# Fitting an antibody to a surface of mixed charge

This site asks a binder to handle both signs of charge at once. Glutamates lie on strands beside small hydrophobic side chains, while the neighbouring loops are rich in lysine. Covering such groups strips away water, so the binder must offer suitable partners in return.

The target is a multi-ubiquitin domain-containing protein from Actinomycetes, possibly just one domain of it: MSNTISADQADSRAASAGKPQRSYEIAVNGELSEVQNERMTFDQVVAIAYPVPPGPDTVYTVTFRGAKGRHHEGELAAGESVIVKKKGTAFDVTPTGKS

The starting binder is an antibody Fv: VH: EVKLVESGEGLVKPGGSLKLSCAASGFALSSSSMSWVRQTPEKRLDWVAYISFSGRSTYYADTVKGRFTISRDNARNTLYLQMSSLKSEDTAMYYCTRYVFGPNGWVMDVWGTGTTVTVSS VL: DIVMTQSQKFMSTSVGDRVSVTCKASQNVGNDLAWYQQKSGQSPKVVIYSASYRASGVPDRFTGSGSGTDFTLTISNVQSEDLAEYFCHQDDDDIETFGGGTKLEIK

Backbone model:
């Protein structure tokens, strides 16, 4: 969980190798989560939503809102990723059947 | 009732230091990310600093980076802003703000009553 | 930093009128735009967030519209209690910024 030892955190504007970890406040299926990766992949988002999958061949639809970059909202496809903000990025993950 | 009350007002000389406090009541501070926002004498609102609900991440406006430190003491339900190397342009009313996650996004839903910092020779 | 421009500093209107306050972002901020109302002697209060959603307790005569770079707060059937300064705000970037404010005066 996000219970952390709160030392001075690195400034997000300083994109330097070896900086202390930074965290990001996101929502997944309406639940707040704190993640340590600015770039969130399809698989990472799905794992937050369904840490115990409904079945081995489940297909998911993932949509997002409030992301950084050119596309602030849309669908996140398998193999893709989204850059999240310090706070404000939200994902909806829905099992949609088999491919 | 959810409330935020700032304190630590002061008149300081350039180069001086001051620490502001923000006392939260009606909610657990640990459940919310927080910011400091200031309002200049010209009534401009400047976002100053942000801290995540865990305290793991902080962000600062360029104008205060390296001089101000936001921190939280969840046991005391209190947010802080340590200010150093103060300049005249730091003169403002300082508000603490709470972000809430709602069905349609995050929003600064509660602002404190404000505390005045004056930096003058 | 993303610059938020409110080109009108002052607007004057009458009770019952419809008024629109505009805000332009220097780059695309998606829907990460809020509107704050500040009455004299008071702290700011959110009225619209995520461009178009009313905050709790805000009358439905307040509507927000726009996305990307051009945003509008519209107040229909203006009431005397709507006398306030209105600020737009973006949090699309890690650095949050406010517009310069538009002071609404009611005759």
């Amino acid at each position: 969980m996000s219970n952390t030892i709160s030392a001075d955190q690195a400034d997000s504007r300083a994109a330097s190798a070896g900086k202390p970890q930074r965290s990001y406040e996101i929502a997944v299926n309406g639940e707040l989560s704190e993640v340590q990766n600015e770039r969130m992949t399809f698989d990472q988002v799905v794992a937050i939503a369904y840490p115990v999958p409904p079945g081995p061949d489940t297909v998911y639809t993932v949509t997002f809102r409030g992301a950084k970059g050119r596309h602030h909202e849309g669908e996140l496809a398998a193999g893709e990723s989204v850059i999240v903000k310090k706070k404000g990025t939200a994902f909806d993950v829905t099992p949609t059947g088999k491919s | 009732e959810v409330k935020l009350v700032e304190s630590g007002e002061g008149l300081v000389k350039p180069g001086g230091s001051l620490k502001l406090s923000c006392a939260a009541s009606g909610f657990a501070l640990s459940s919310s990310s927080m910011s400091w926002v200031r309002q200049t004498p010209e009534k401009r609102l400047d976002w100053v600093a942000y801290i995540s609900f865990s305290g793991r991440s902080t962000y600062y406006a360029d104008t205060v980076k390296g001089r101000f430190t936001i921190s939280r003491d969840n046991a005391r339900n209190t947010l802080y802003l340590q200010m150093s190397s103060l300049k005249s342009e730091d003169t403002a009313m300082y508000y603490c703000t709470r972000y809430v996650f709602g069905p349609n996004g995050w929003v600064m839903d509660v602002w404190g009553t404000g505390t005045t910092v004056t930096v003058s020779s | 930093d993303i610059v938020m421009t409110q080109s009108q500093k002052f607007m004057s209107t009458s009770v019952g009128d419809r008024v629109s306050v505009t805000c332009k972002a220097s780059q695309n901020v998606g829907n990460d735009l809020a509107w704050y109302q500040q009455k004299s002697g008071q702290s700011p209060k959110v009225v619209i967030y995520s461009a178009s959603y009313r905050a709790s307790g805000v009358p439905d005569r307040f509507t927000g519209s726009g996305s990307g770079t051009d945003f509008t707060l519209t107040i229909s059937n203006v009431q005397s209690e709507d006398l306030a300064e209105y600020f737009c705000h973006q949090d699309d970037d890690d650095i949050e910024t406010f517009g310069g404010g538009t002071k609404l005066e009611i005759k």

Every structure and binding effect here is a computer prediction, not a measurement. Antibody residues carry HC or LC for heavy or light chain and are numbered sequentially along each chain; unprefixed residues are the target's. Each design mutates the incumbent, the best binder so far.

## LC D92->L

It would seem that LC D92->L leaves predicted affinity about where it was. In CDR-L3, the aspartate rests against H72 and hydrogen-bonds to it. Leucine keeps only the packing, while LC D91 gains a salt bridge to K85. The lost bond appears dispensable or compensated, and the starting binder stays.

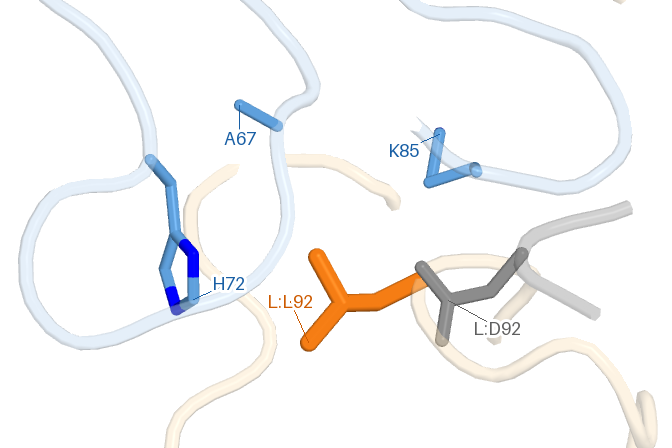
LC D92->L near A67, H72 and K85, with the old side chain gray, the new one orange and target residues blue. The close-ups each come from a single predicted structure, whose polar contacts are dashed; the text follows the consensus of the predictions, so the two can differ.

## HC S52->R / LC D92->L

The HC S52->R / LC D92->L change is predicted to hurt binding. The CDR-H2 serine sits against E25; arginine reaches further, bonding to S23 and the K86 backbone and pairing with E34. However, the pose shifts, HC F53 loses its backbone bond to E25, and LC L92 only grazes K85. Since the leucine alone is neutral, arginine is the likelier cause. Neither is kept.

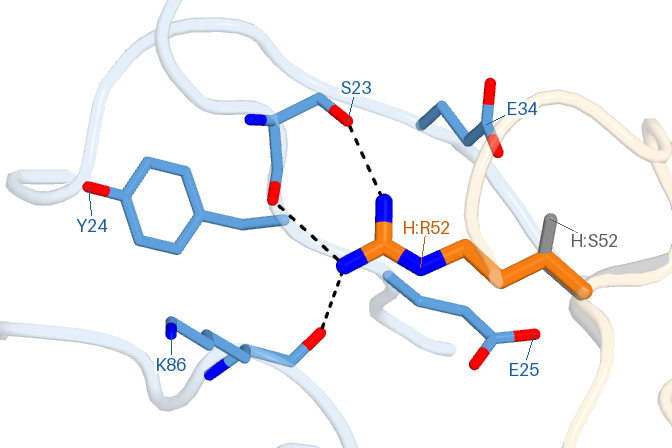
HC S52->R near S23, E25, E34 and K86, with the old binder overlaid on the new pose.

## LC D92->Y

LC D92->Y, compared with the incumbent, produces tighter modelled binding. Tyrosine gives up the hydrogen bond to H72 but packs against both H72 and K68 and bonds to the G69 backbone. A broad ring with a polar tip plausibly fits this loop better than aspartate or leucine. This design becomes the incumbent.

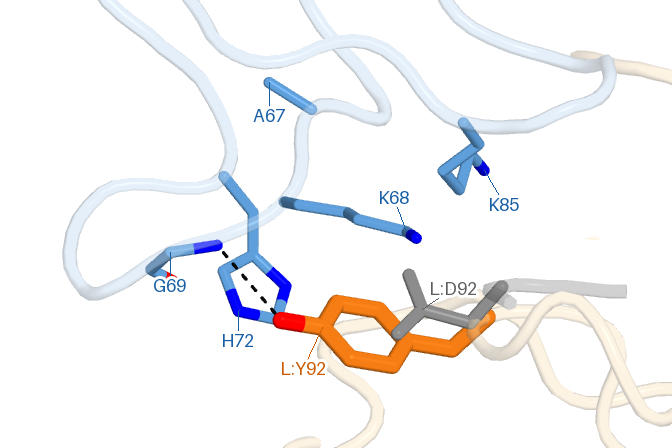
LC D92->Y beside K68, G69 and H72.

## HC F53->V / HC Y99->Q

Predicted binding under HC F53->V / HC Y99->Q is severely impaired. Valine preserves the CDR-H2 backbone bond to E25 but loses the ring's packing on E25 and E34. In CDR-H3, glutamine trades packing against K87 for a hydrogen bond. Losing either aromatic surface could be responsible, and both mutations are dropped.

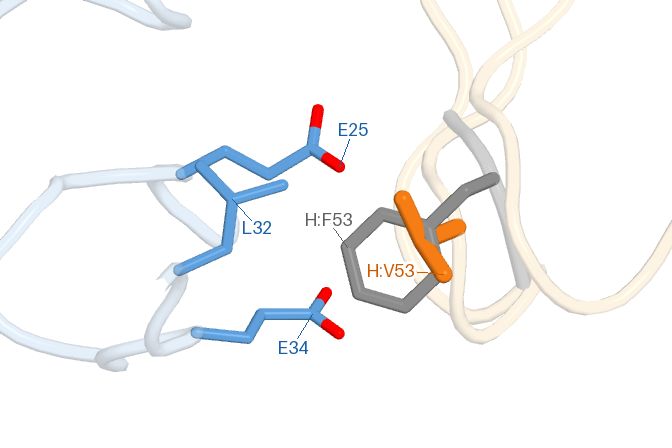
HC F53->V facing E25, L32 and E34.

## HC S33->R / LC G30->R

It would seem that HC S33->R / LC G30->R leaves predicted affinity far lower. Beforehand, the CDR-H1 serine hydrogen-bonds to E25, and the CDR-L1 glycine bonds to H72 through its backbone. Afterwards, the complex cannot be placed reliably, so there are no new contacts to interpret. Crowding is conceivable at either position. The incumbent stands.

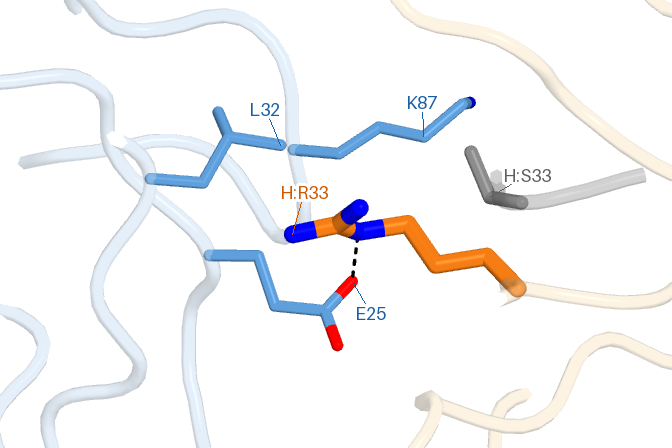
HC S33->R with E25, L32 and K87.

## HC W106->R / LC G30->Y

The HC W106->R / LC G30->Y change helps binding in the model. The CDR-H3 tryptophan covers I26, A27, L32, K87 and G88; arginine retains only K87 and G88, and puts positive charge near that lysine. Meanwhile, tyrosine replaces glycine's backbone bond to H72 with packing along G69, R70 and H72, plus a bond to the R70 backbone.

The tyrosine's contacts look more favorable, but this design cannot apportion credit. Both mutations enter the incumbent.

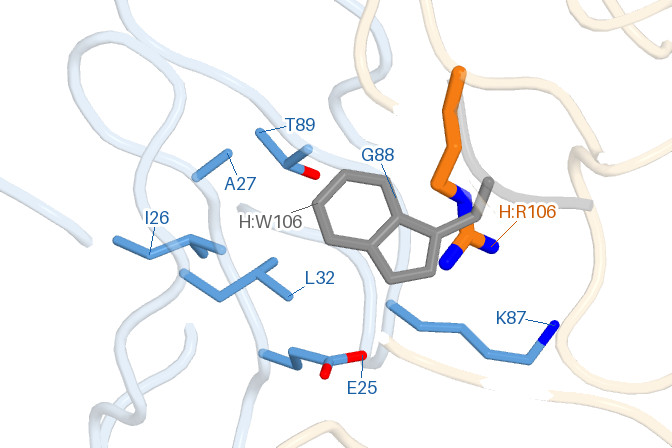
HC W106->R among I26, A27, L32, K87 and G88.

## LC Y92->I

LC Y92->I, set against the incumbent, produces looser predicted binding. The tyrosine now lies against H72 and K85 and bonds to the G69 backbone. Isoleucine offers only a backbone bond to K85, and LC Y30 loses its packing on G69 and R70. The two tyrosines may support each other on this loop, and LC Y92 stays.

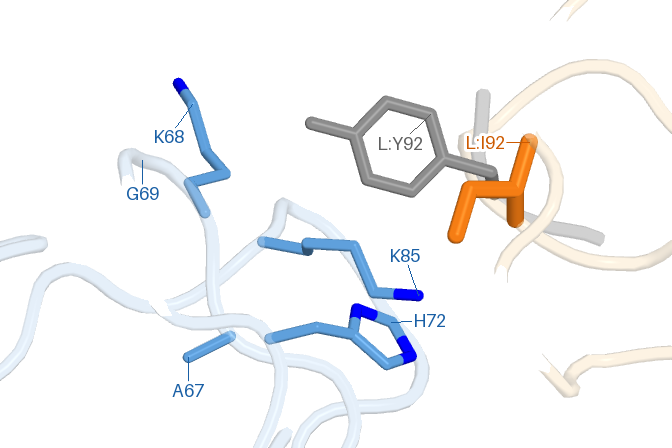
LC Y92->I near G69, H72 and K85.

## HC F53->I / LC Y30->N

Binding under HC F53->I / LC Y30->N is predicted to be badly impaired. Phenylalanine spans E25, L32, S33 and E34, whereas isoleucine packs only against L32, though the backbone bond to E25 survives. Asparagine touches H72 and bonds to the G69 backbone but abandons R70. Both patches lose coverage, so either may contribute. Neither mutation is retained.

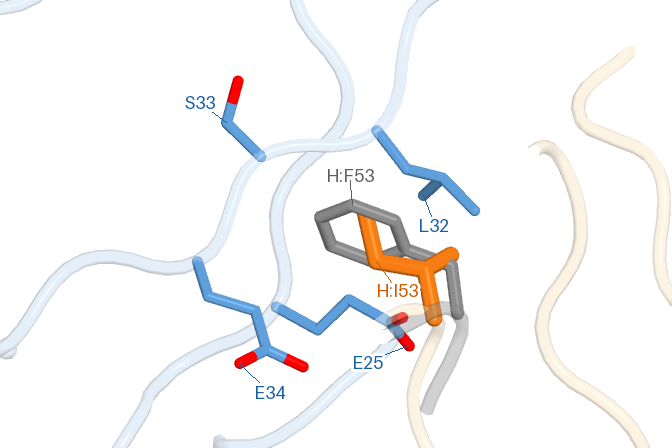
HC F53->I against E25, L32, S33 and E34.

## HC S54->R

It would seem that HC S54->R leaves computed affinity essentially unchanged. In CDR-H2, serine's hydrogen bond to E34 gives way to packing and a salt bridge, while HC S52 loses its own bond to that glutamate. One polar partner may simply be replacing others, so serine remains.

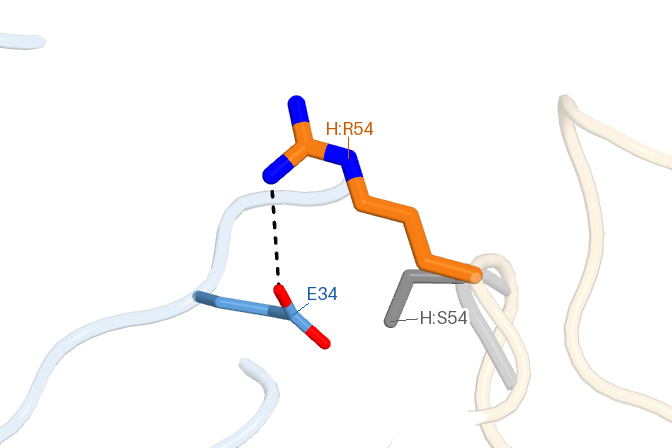
HC S54->R beside E34.

## HC Y50->I / HC S54->G

The HC Y50->I / HC S54->G change is expected to hurt binding. Isoleucine keeps the CDR-H2 tyrosine's packing on K87 but cannot hydrogen-bond to E25. Glycine gives up serine's bond to E34 and makes no lasting contact. Each glutamate loses a hydroxyl partner, a plausible cost that cannot be divided between the mutations. Both are discarded.

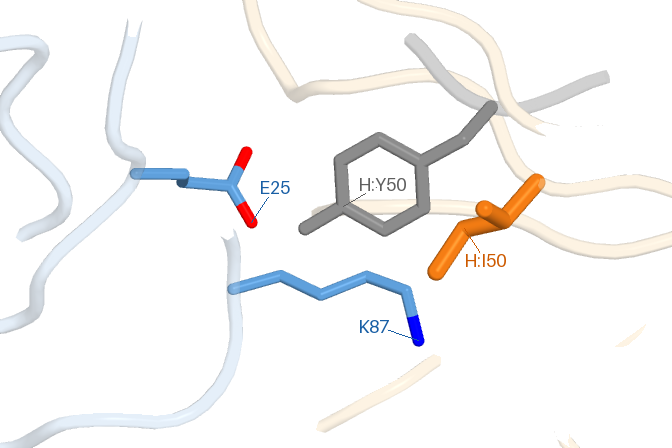
HC Y50->I near E25 and K87.

## HC Y59->F

HC Y59->F, compared with the incumbent, produces roughly equivalent predicted binding. Either ring at this CDR-H2 position lies against K86 and K87, presumably along their hydrocarbon stems. The hydroxyl appears to add little, and the incumbent is unchanged.

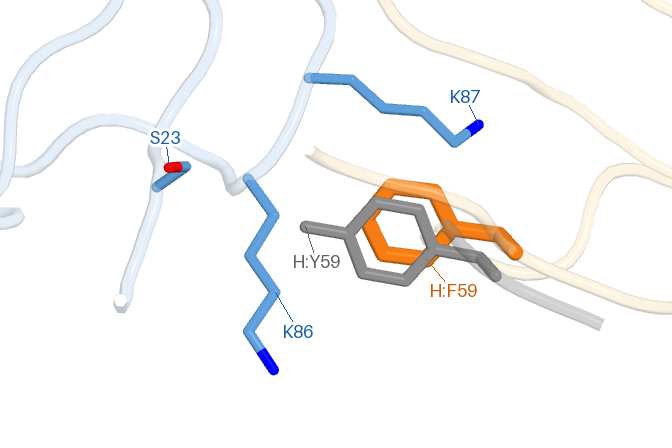
HC Y59->F alongside K86 and K87.

## HC S52->Y / HC F53->Y

Modelled binding under HC S52->Y / HC F53->Y is preserved. HC Y52 loses serine's bond to E34 but packs more widely and bonds to the backbones of S23, E25 and K86. HC Y53 keeps phenylalanine's contacts and adds a bond to the E34 backbone. The contacts do not explain the lack of gain, and the pair is not adopted. Bulk alone now seems an unlikely explanation for the earlier result with HC R52.

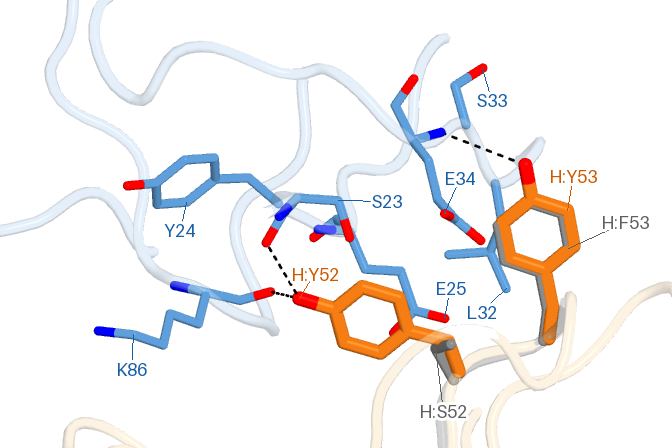
HC S52->Y / HC F53->Y amid S23, E25, L32, E34 and K86.

## HC S52->T

It would seem that HC S52->T leaves predicted affinity much as before. Threonine, like serine, packs against E25 and hydrogen-bonds to E34. Its extra methyl group apparently fits without benefit, so serine stays.

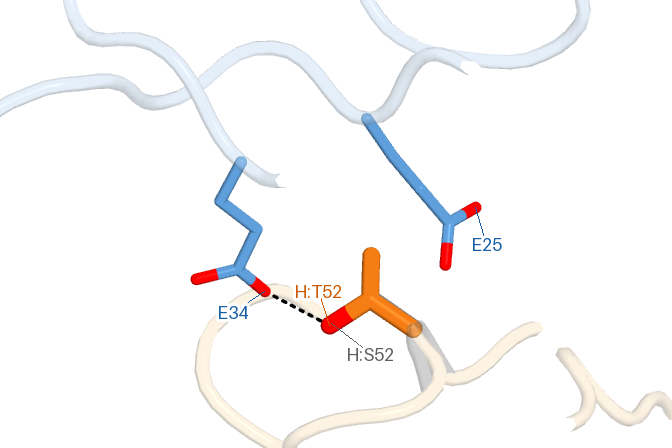
HC S52->T with E25 and E34.

## LC Y30->L

The LC Y30->L change is predicted to hurt binding greatly. Leucine still touches H72 but loses the packing on G69 and R70 and the bond to the R70 backbone. Nearby, LC N31 loses its bonds to H72 and E73, and LC D32 its bond to H72. This single mutation shows that the tyrosine matters in the incumbent, perhaps by seating CDR-L1 as a whole. It is retained.

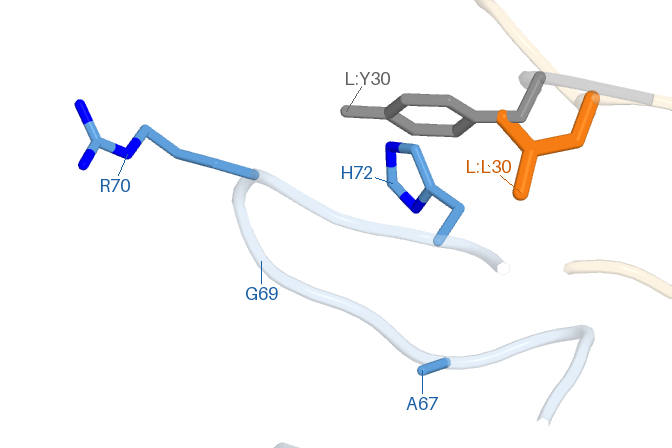
LC Y30->L beside G69, R70 and H72.

## HC Y59->L / HC N104->R

HC Y59->L / HC N104->R, compared with the incumbent, produces about equal computed binding. Leucine packs against K86 and K87 as tyrosine does, suggesting that a ring is unnecessary there. In CDR-H3, asparagine and arginine both merely brush R65. Neither mutation is carried forward.

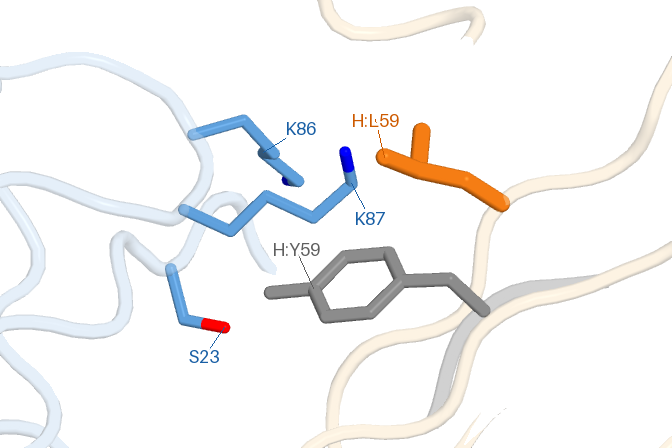
HC Y59->L alongside K86 and K87.

## HC S33->E

Predicted binding under HC S33->E is heavily impaired. Glutamate packs against E25 and L32, but replaces serine's hydrogen bond with a negative charge next to E25. Repulsion is a likely contributor. The design containing HC R33 also fares very poorly, so size may matter too, although it carries another mutation. Serine stays.

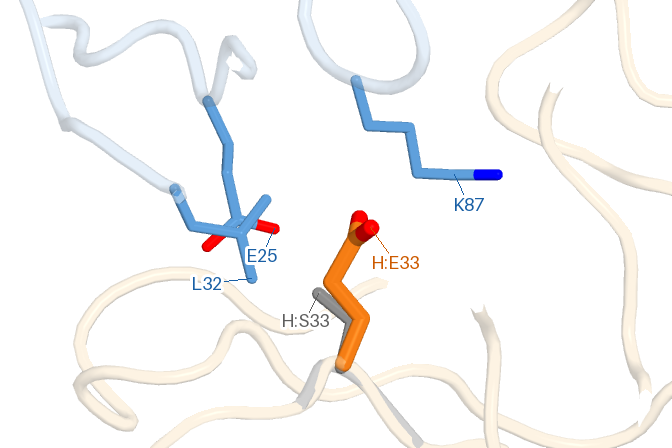
HC S33->E near E25, L32 and K87, with the old binder overlaid on the new pose.

## The resulting binder

The best design carries LC D92->Y / HC W106->R / LC G30->Y. It is predicted to bind far better than the start, with a confidently modelled interface.

Its sequence is: VH: EVKLVESGEGLVKPGGSLKLSCAASGFALSSSSMSWVRQTPEKRLDWVAYISFSGRSTYYADTVKGRFTISRDNARNTLYLQMSSLKSEDTAMYYCTRYVFGPNGRVMDVWGTGTTVTVSS VL: DIVMTQSQKFMSTSVGDRVSVTCKASQNVYNDLAWYQQKSGQSPKVVIYSASYRASGVPDRFTGSGSGTDFTLTISNVQSEDLAEYFCHQDYDDIETFGGGTKLEIK

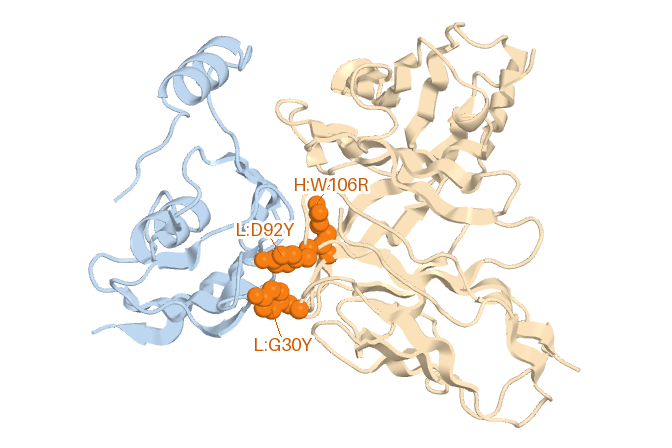
The final complex, with the target pale blue, the binder pale orange and the mutated side chains as orange spheres.

## What this target wants

The predictions favor tyrosines at LC 30 and LC 92, where rings cover the loop around H72 and bond to its backbone. Aliphatic replacements do less well at both.

On the strands, they favor a small hydroxyl at HC 33 for E25 and, less certainly, an aromatic at HC 53 and hydrogen-bond donors at HC 50 and HC 54; that evidence comes from paired mutations. HC 52 accepts serine or threonine, and HC 59 tolerates several hydrophobic side chains against K86 and K87.

LC D32, LC D91 and LC E96 form salt bridges with K85 or K87, and HC F101 covers A27 and L32, but none is tested by mutation. The separate value of HC R106 is also unknown.

The predictions argue against placing an acid beside E25, shrinking the rings that cover H72, or assuming that an added arginine will help simply because a glutamate is within reach.